An isoleucine on a loop, surrounded by charged side chains, marked the binding site on serine O-acetyltransferase from Bifidobacterium. The binder was an antibody Fv, numbered sequentially along each chain. All structures and binding effects were predicted in silico, not measured.

Target: MQRKMCSEIGFNVFGKGLIIWHGQRIITNGEARVGDYCSISSGVVIGHGNGGAPHIGNNVEMTINSTIIGDVSIADNVRIGANALVVKDIIEPNTTWGGVPAKKISDHGTVENPVVA

Starting design: VH: EVQLQESGPSLVKPSQTLSLTCSVTGDSDTDYPWSWIRKFPGNKLEYMGYIGDDGNTYYHPSLKSRISITRDTSKNQYYLQLNSVTTEDTATYYCARHSPYYWGQGTSVTVSS VL: DIVLTQSPATLSVTPGDSVSLSCRASQSISFPFHWYQQKSHESPRLLIKYVDTLASGIPSRFSGSGSGTDFTLSINSVETEDFGMYFCQQSRSRSWTFGGGTKLEIK

The two are predicted to dock like this:
């Protein structure tokens, strides 16, 4: 599966209930830790940087081509917008972040717009 | 390197308002939330709340009716206001920045008549 | 609020001993769980973030482990500068909470 999609998904990185919307070009570093009920899509990168790999909470949505790099943490119920680059901690739960570098764009996250299978 | 210093009165009378200032110096980054935390006698820590980089606040529900956290980004200062204090508000008060977690030196506040 | 219960309240050891400090949560926590040290007359200092990640500048004799509701801070070969208070903390919710602390003291 992963070779056909050009993806390197470490399922030991993720908690239970992971949703993969589109599985192409996904790369996850094995030192990253991701919580339960998250979702990812094509082009998502969860990568090591100087100082370590990301720690991502529960119910986080990582949309198409979003990138989370380095020793950063992501609070529960955060949505990371398409093409966003996260290189700093996101400590406010249930918020939406976008851009390069990512900045908060909404006080609404995955609680108001839950990921559905 | 970020350095934090709390300042304010060390003695406040019951029913008055406690006002503290956190002054931030060094290599500061205004994109992070700023928190207030207090340590009671007996070493219990209580998270009081934060102000985000967008000015939005979160307050612990037990303090929500009495607490205000504000900021002046031009002075790189953060403020705590706690109304209607009682002797149970006697504590060491810290400001802190999340990520990396920087704590101030703390300021001791006694509430007594 | 998520209640964090630390045990023991006091731990008396000789320098060179290896010790473990326990913290139990009232609800399951994935990774937003941290350990702090506070020495006498100093501010709290982050030791371990996200269960098992050593904070910058912290000696490798400190380590963290755990999952779900049970978390452990381990100190391999305690040194004299390690005596003081240790607090666990969760940031899973906006209502961040701390444990009651464990005092590490010289025997």
């Amino acid at each position: 599966m992963q070779r056909k999609m050009c993806s390197e998904i470490g399922f030991n990185v993720f908690g239970k209930g992971l949703i993969i919307w589109h599985g192409q070009r996904i790369i996850t570093n094995g030192e990253a830790r991701v919580g339960d009920y998250c979702s990812i899509s094509s082009g998502v990168v969860i990568g090591h940087g100087n100082g370590g790999a990301p720690h991502i909470g529960n119910n986080v949505e990582m949309t198409i081509n979003s990138t989370i790099i380095g020793d950063v943490s992501i609070a529960d119920n955060v949505r990371i917008g398409a093409n966003a680059l996260v290189v700093k901690d996101i400590i406010e739960p249930n918020t939406t972040w976008g851009g390069v570098p990512a900045k908060k764009i909404s006080d609404h996250g995955t609680v108001e717009n839950p990921v559905v299978a | 390197e970020v350095q934090l210093q709390e300042s304010g009165p060390s003695l406040v009378k019951p029913s008055q308002t406690l006002s503290l200032t956190c002054s931030v110096t060094g290599d500061s980054d205004t994109d992070y939330p700023w928190s207030w935390i207090r340590k009671f006698p007996g070493n219990k820590l209580e998270y009081m709340g934060y102000i985000g980089d967008d000015g939005n606040t979160y307050y612990h529900p037990s303090l929500k009716s009495r607490i205000s956290i504000t900021r002046d980004t031009s002075k790189n200062q953060y403020y705590l206001q706690l109304n209607s204090v009682t002797t149970e508000d006697t504590a060491t008060y810290y400001c802190a920045r999340h990520s990396p977690y920087y704590w101030g030196q703390g300021t001791s506040v006694t509430v007594s008549s | 609020d998520i209640v964090l219960t630390q045990s023991p309240a006091t731990l008396s050891v000789t320098p060179g001993d290896s010790v473990s400090l326990s913290c139990r949560a009232s609800q399951s926590i994935s990774f937003p769980f941290h350990w702090y040290q506070q020495k006498s007359h100093e501010s709290p200092r982050l030791l371990i973030k996200y269960v098992d990640t050593l904070a910058s500048g912290i000696p490798s004799r400190f380590s963290g482990s755990g999952s779900g509701t049970d978390f452990t801070l381990s100190i391999n070969s305690v040194e004299t500068e390690d005596f003081g208070m240790y607090f666990c903390q969760q940031s899973r919710s906006r209502s961040w909470t701390f444990g009651g602390g464990t005092k590490l003291e010289i025997k």

Below, the antibody's residues carry a heavy-chain or light-chain label, and unlabelled residues are the target's. Each round mutated the incumbent, the best design so far, and was compared with it.

Round 1 tried light-chain R92W in CDR-L3, where the arginine formed a salt bridge with the target's Asp76. The mutation was predicted to impair binding and was dropped. No reliable pose emerged; a bulky, rigid indole may have fitted poorly beside the aspartate.

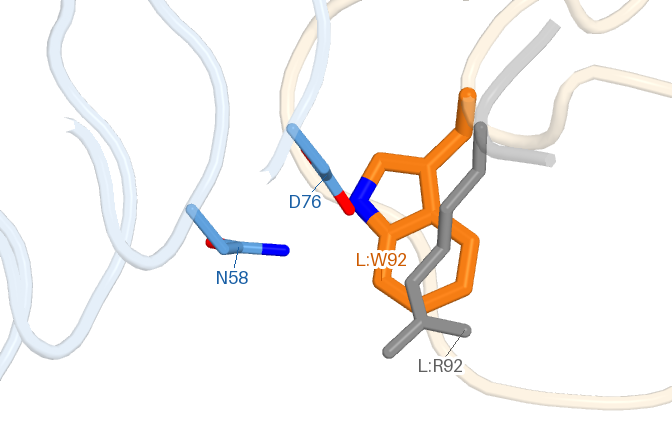
Light-chain R92W near Asn58 and Asp76, with the old side chain gray, the new one orange and target residues blue. Throughout, dashed lines are the polar contacts of just the one model drawn; some don't hold up in repeat predictions, and the text doesn't count them.

Round 2 made heavy-chain Y50F in CDR-H2. The tyrosine lay against Glu92 and hydrogen-bonded to it. This variant scored below the incumbent and could not be docked with confidence. Without its hydroxyl, the ring was probably a poorer neighbour for a carboxylate.

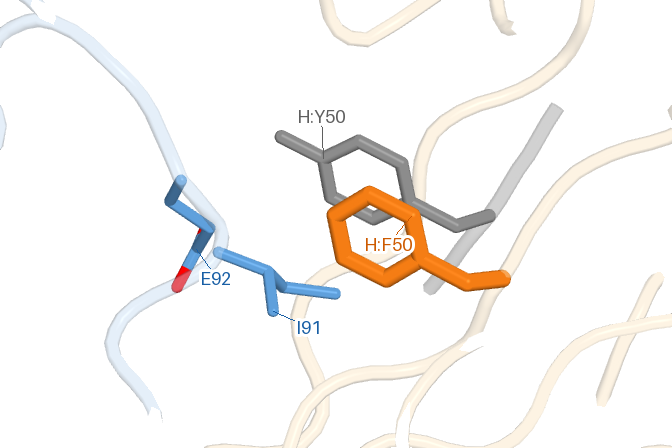
Heavy-chain Y50F near Ile91 and Glu92.

Round 3 combined heavy-chain D53E + light-chain R92V. The CDR-H2 aspartate sat near the like-charged Glu92, and the arginine paired with Asp76. Together they were predicted to improve binding, and both were kept. The glutamate remained near Glu92, while the valine only grazed Asp76 and Pro93. Heavy-chain Asp54 no longer lay close to Glu92, perhaps easing repulsion. The Asp76 bridge was apparently dispensable here, pointing to bulk as the trouble in round 1.

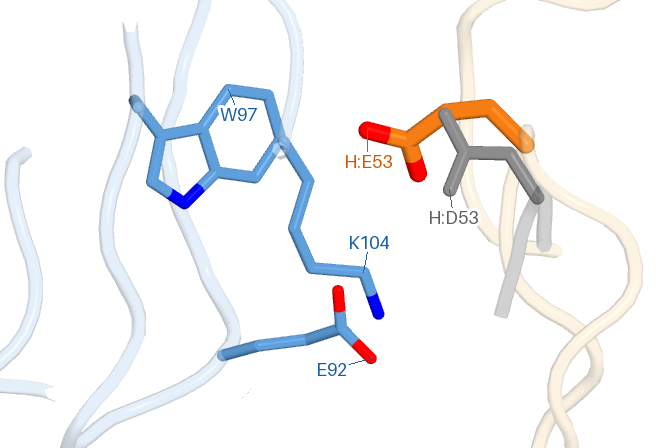
Heavy-chain D53E near Glu92, Trp97 and Lys104.

Round 4 tested light-chain F31W + K49N. The CDR-L1 phenylalanine rested on Arg33, Val34 and His55, and the framework lysine bridged to Asp71. The pair was predicted to diminish binding and was discarded. With no dependable pose, the larger ring and the lost charge were both plausible causes.

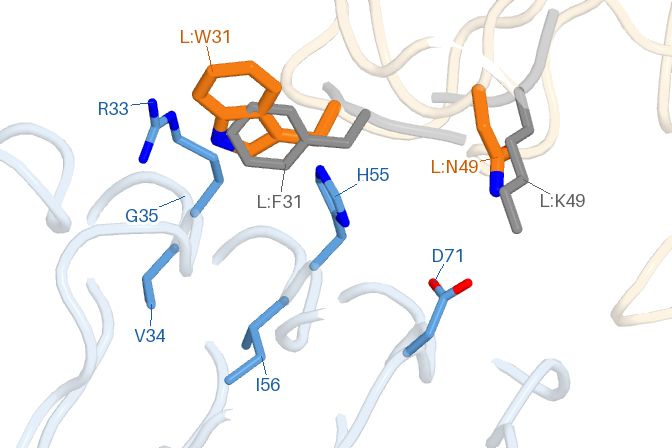
Light-chain F31W + K49N near Arg33, Val34, His55 and Asp71.

Round 5 introduced light-chain S30H at a CDR-L1 serine that brushed Gly57, Asn58 and Asp76. Predicted binding was essentially unchanged, so the incumbent stayed. The histidine settled against Gly35, but heavy-chain Asn56 lost its hydrogen bond to Asp107 and light-chain Trp96 left Ile91. Gains and losses may have cancelled.

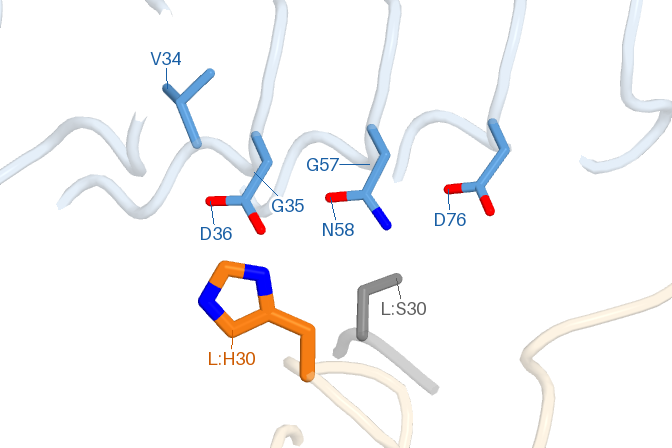
Light-chain S30H near Gly35, Gly57, Asn58 and Asp76.

In round 6, light-chain W96I replaced a CDR-L3 tryptophan that leaned on Ile91. The variant scored below the incumbent and had no trustworthy pose. Since that contact had vanished harmlessly in round 5, the ring may have mattered more for supporting the antibody's own loops.

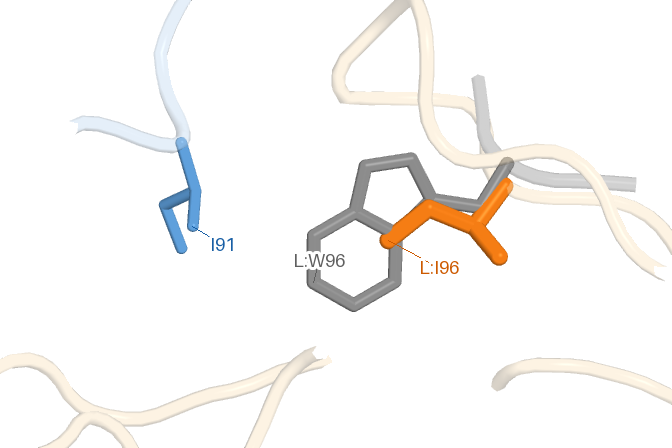
Light-chain W96I beside Ile91.

Round 7 applied light-chain F31I to the ring lying on Arg33, Val34 and His55. Binding was predicted to be impaired, and the phenylalanine stayed. The pose was uncertain, but isoleucine, with neither an aromatic face nor a charge, probably had little to offer the arginine.

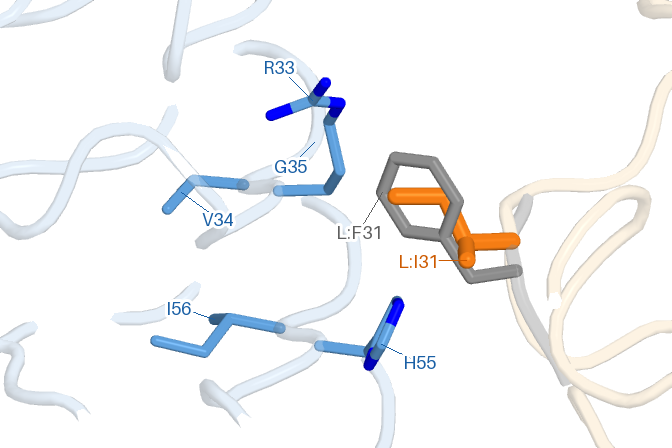
Light-chain F31I near Arg33, Val34 and His55.

Round 8 made heavy-chain H98F in CDR-H3, where the histidine touched Ile91. It was predicted to boost binding and was carried forward. The phenylalanine held no lasting contact with the target, so any benefit seemed indirect. Elsewhere, light-chain Asp52 gained a salt bridge to Arg33 and light-chain Tyr50 lost its hydrogen bond to Ser73, suggesting a shift in how the antibody sat.

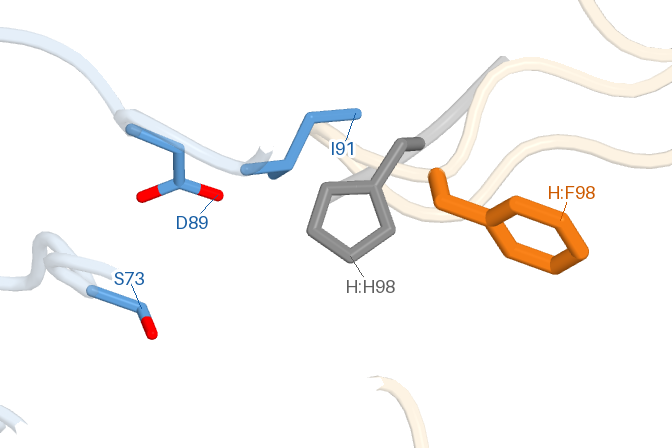
Heavy-chain H98F near Ser73, Asp89 and Ile91.

Round 9 brought heavy-chain F98S + light-chain S30Q + V92R + R94L. Beforehand, the phenylalanine had no steady partner, the serine hydrogen-bonded to Asp76, the valine skimmed Asp76 and Pro93, and the CDR-L3 arginine lay on Pro93 and bonded to its backbone. The set scored above the incumbent and replaced it.

Heavy-chain Ser98 touched Ile91, light-chain Gln30 hydrogen-bonded to Asp36 and Asn58, the restored arginine bridged to Asp76, and the leucine covered Pro93. Light-chain Tyr50 regained its bond to Ser73, while heavy-chain Tyr50 lost its bond to Glu92, which was therefore not essential. Charge facing the aspartate and hydrocarbon facing the proline made chemical sense, though no mutation could be credited alone.

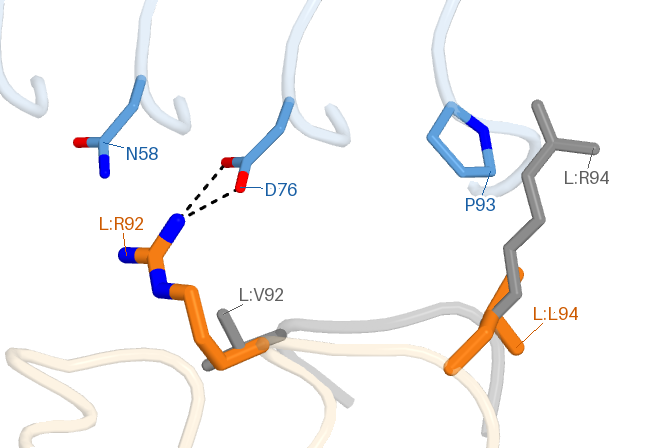
Light-chain R94L + V92R near Asn58, Asp76 and Pro93, with the old binder laid onto the new pose.

Round 10 tried heavy-chain E53S, shortening a glutamate that lay on Trp97 and close to Glu92. The variant scored level with the incumbent and was not adopted. The serine hardly reached Glu92, and heavy-chain Tyr32 picked up contact with Lys88. Relief from repulsion may have offset the lost packing on Trp97.

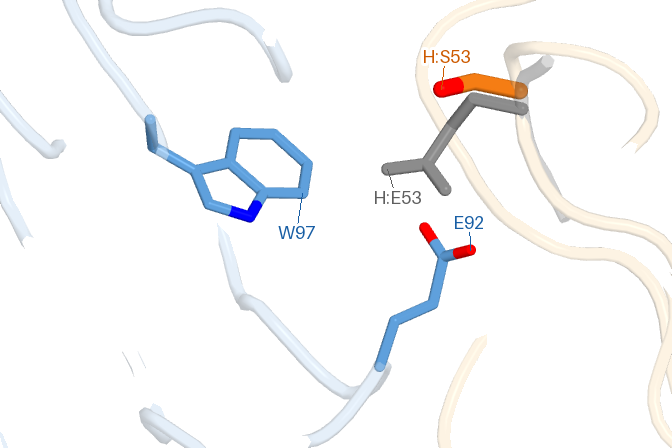
Heavy-chain E53S near Glu92 and Trp97.

Round 11 joined heavy-chain D31N + P33S + light-chain D52S + L94I. In CDR-H1, the aspartate bridged to Lys88 and Lys103, and the proline nestled against Ile91 and Glu92. The CDR-L2 aspartate paired with Arg33, and the leucine covered Pro93. The combination was predicted to impair binding severely and was rejected.

The asparagine merely rested on Lys88, the heavy-chain serine scarcely met Ile91, and the light-chain serine had no steady partner, although the isoleucine kept Pro93. Neutralising acids that faced basic residues was a likely cost, confounded with the loss of proline packing.

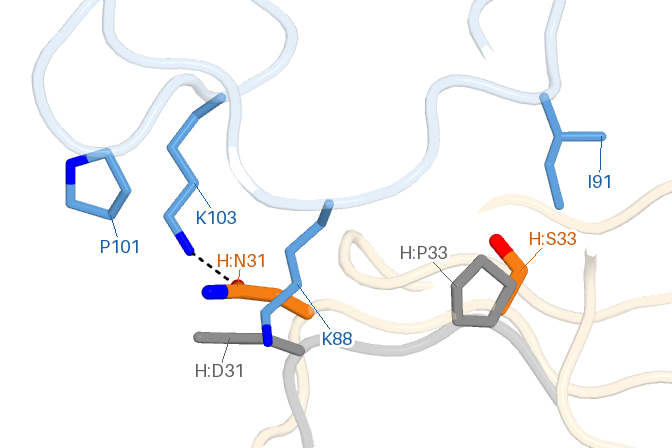
Heavy-chain D31N + P33S near Lys88, Ile91 and Lys103, with the old binder laid onto the new pose.

Round 12 tested heavy-chain P33G + E53N + N56G + light-chain K49Y. The proline contacted Ile91 and Glu92, the glutamate lay on Trp97, the CDR-H2 asparagine lightly touched Glu92, Lys104 and Asp107, and the lysine paired with Asp71. This design scored far below the incumbent, with no credible pose. The glycines may have loosened their loops, and tyrosine could not replace the lysine's charge.

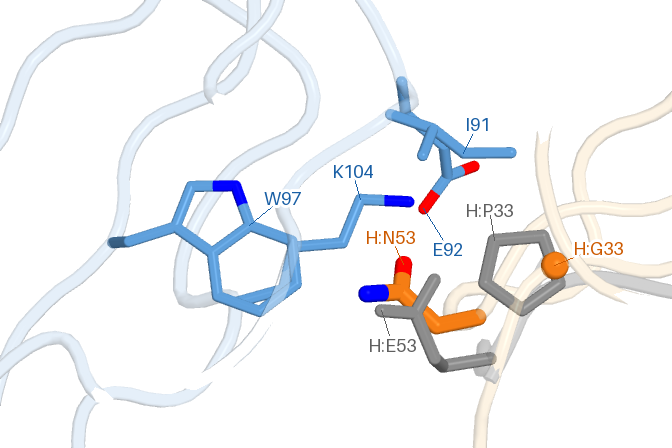
Heavy-chain E53N + P33G near Ile91, Glu92, Trp97 and Lys104, with the variant laid onto the earlier design's pose.

Round 13 made heavy-chain D31E + D54Q + N56S + light-chain F31D. The CDR-H1 aspartate bridged to Lys88 and Lys103, while the CDR-H2 aspartate bridged to Lys104 but sat near the acidic Glu92 and Asp107. The asparagine made only glancing contacts, and the phenylalanine spread over Arg33, Val34, Gly35, His55 and Ile56. These mutations were predicted to improve binding and became part of the incumbent.

The glutamate kept both bridges and added packing on Lys103. The glutamine hydrogen-bonded to the backbone of Lys104, the serine bonded to Glu92 and Lys104, and the backbone of heavy-chain Glu53 engaged the same pair. Light-chain Asp31 formed a salt bridge with Arg33. Reduced repulsion and new polar contacts probably helped, though their shares could not be separated.

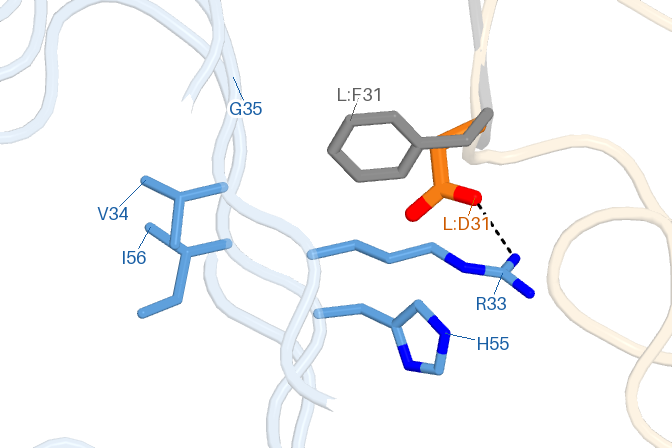
Light-chain F31D near Arg33, Val34, Gly35, His55 and Ile56.

Round 14 combined heavy-chain D29E + G52K + S56R + light-chain L94Y. The CDR-H1 aspartate paired with Lys88, the CDR-H2 glycine just reached Glu92, the serine bonded to Glu92 and Lys104, and the leucine lay on Pro93. Predicted binding was greatly diminished, and nothing was kept. No convincing pose was found. Every replacement was larger, so crowding was plausible, as was repulsion from Lys104.

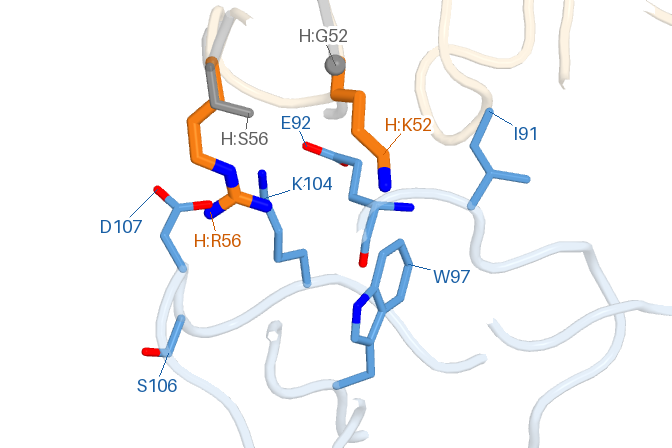
Heavy-chain S56R + G52K near Glu92, Trp97, Lys104 and Asp107, with the variant laid onto the earlier design's pose.

In round 15, light-chain K49M changed the framework lysine that bridged to Asp71. The mutation was predicted to impair binding sharply and was set aside. Methionine made only faint contact with Asp71. Being similar in length but uncharged, it implicated the lost salt bridge, consistent with rounds 4 and 12.

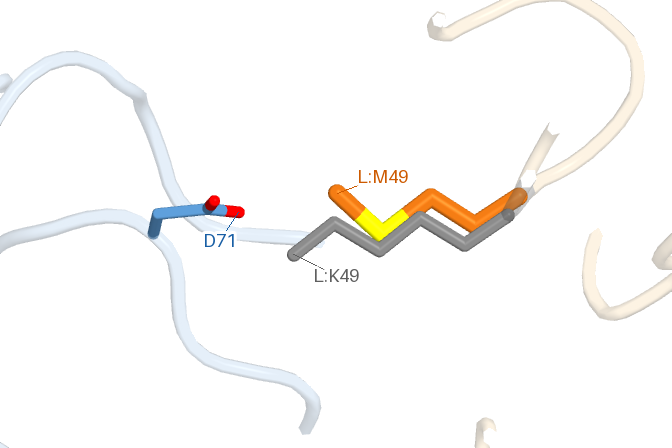
Light-chain K49M beside Asp71.

Round 16 tried heavy-chain P33K + Y50L + S99M + light-chain Y50N. The proline touched Ile91 and Glu92, the heavy-chain tyrosine Glu92, and the CDR-H3 serine Ile91. The CDR-L2 tyrosine lay on His55 and Ser73 and hydrogen-bonded to Ser73 and Arg33. The variant scored far below the incumbent and could not be placed reliably. Long side chains may have crowded Ile91 just as both aromatic surfaces were removed.

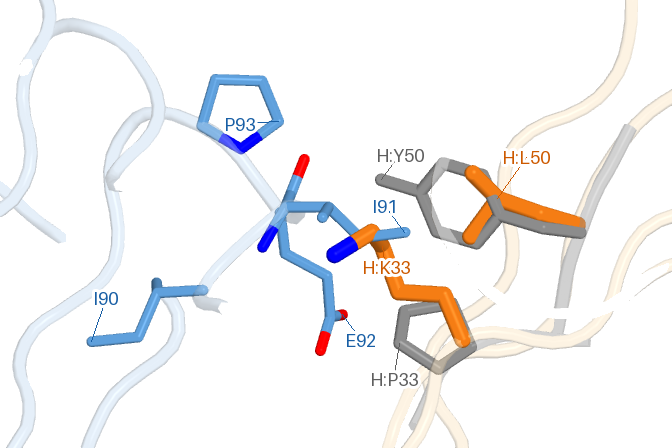
Heavy-chain P33K + Y50L near Ile91, Glu92 and Pro93, with the variant laid onto the earlier design's pose.

The round 13 design was the overall best, scoring far above the start with a confidently modelled interface. It carried heavy-chain D31E + D53E + D54Q + N56S + H98S and light-chain S30Q + F31D + R94L.

Final design: VH: EVQLQESGPSLVKPSQTLSLTCSVTGDSDTEYPWSWIRKFPGNKLEYMGYIGEQGSTYYHPSLKSRISITRDTSKNQYYLQLNSVTTEDTATYYCARSSPYYWGQGTSVTVSS VL: DIVLTQSPATLSVTPGDSVSLSCRASQSIQDPFHWYQQKSHESPRLLIKYVDTLASGIPSRFSGSGSGTDFTLSINSVETEDFGMYFCQQSRSLSWTFGGGTKLEIK

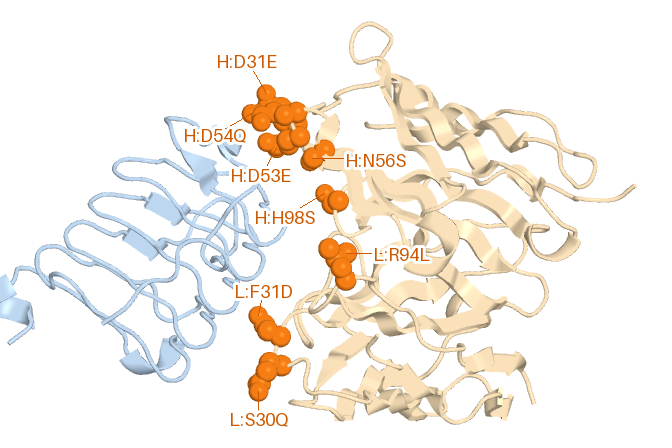
The final complex, with the target pale blue, the binder pale orange and side chains that differ from the start as orange spheres.

The predictions favored matching the target's charges patch by patch. The clearest case was a lysine at light-chain 49 facing Asp71, with arginine at light-chain 92 a more optional partner for Asp76. Acids at heavy-chain 29 and 31 suited the Lys88 and Lys103 patch, and acids at light-chain 31 and 52 suited Arg33. Where Glu92 and Lys104 mixed opposite charges, the best design used neutral hydrogen-bonding residues at heavy-chain 54 and 56.

Compact heavy-chain Pro33 and Ser99 fitted against Ile91, light-chain Leu94 covered Pro93, and the heavy-chain and light-chain tyrosines at position 50 lay on Glu92 and on His55 and Ser73, respectively. The predictions also favored keeping light-chain Trp96 and heavy-chain Tyr50, and avoiding tryptophan at light-chain 92, isoleucine at light-chain 31 and, above all, an uncharged residue opposite Asp71. On the weaker evidence of combined mutations, they disfavored replacing heavy-chain Pro33 or pushing long basic side chains into CDR-H2.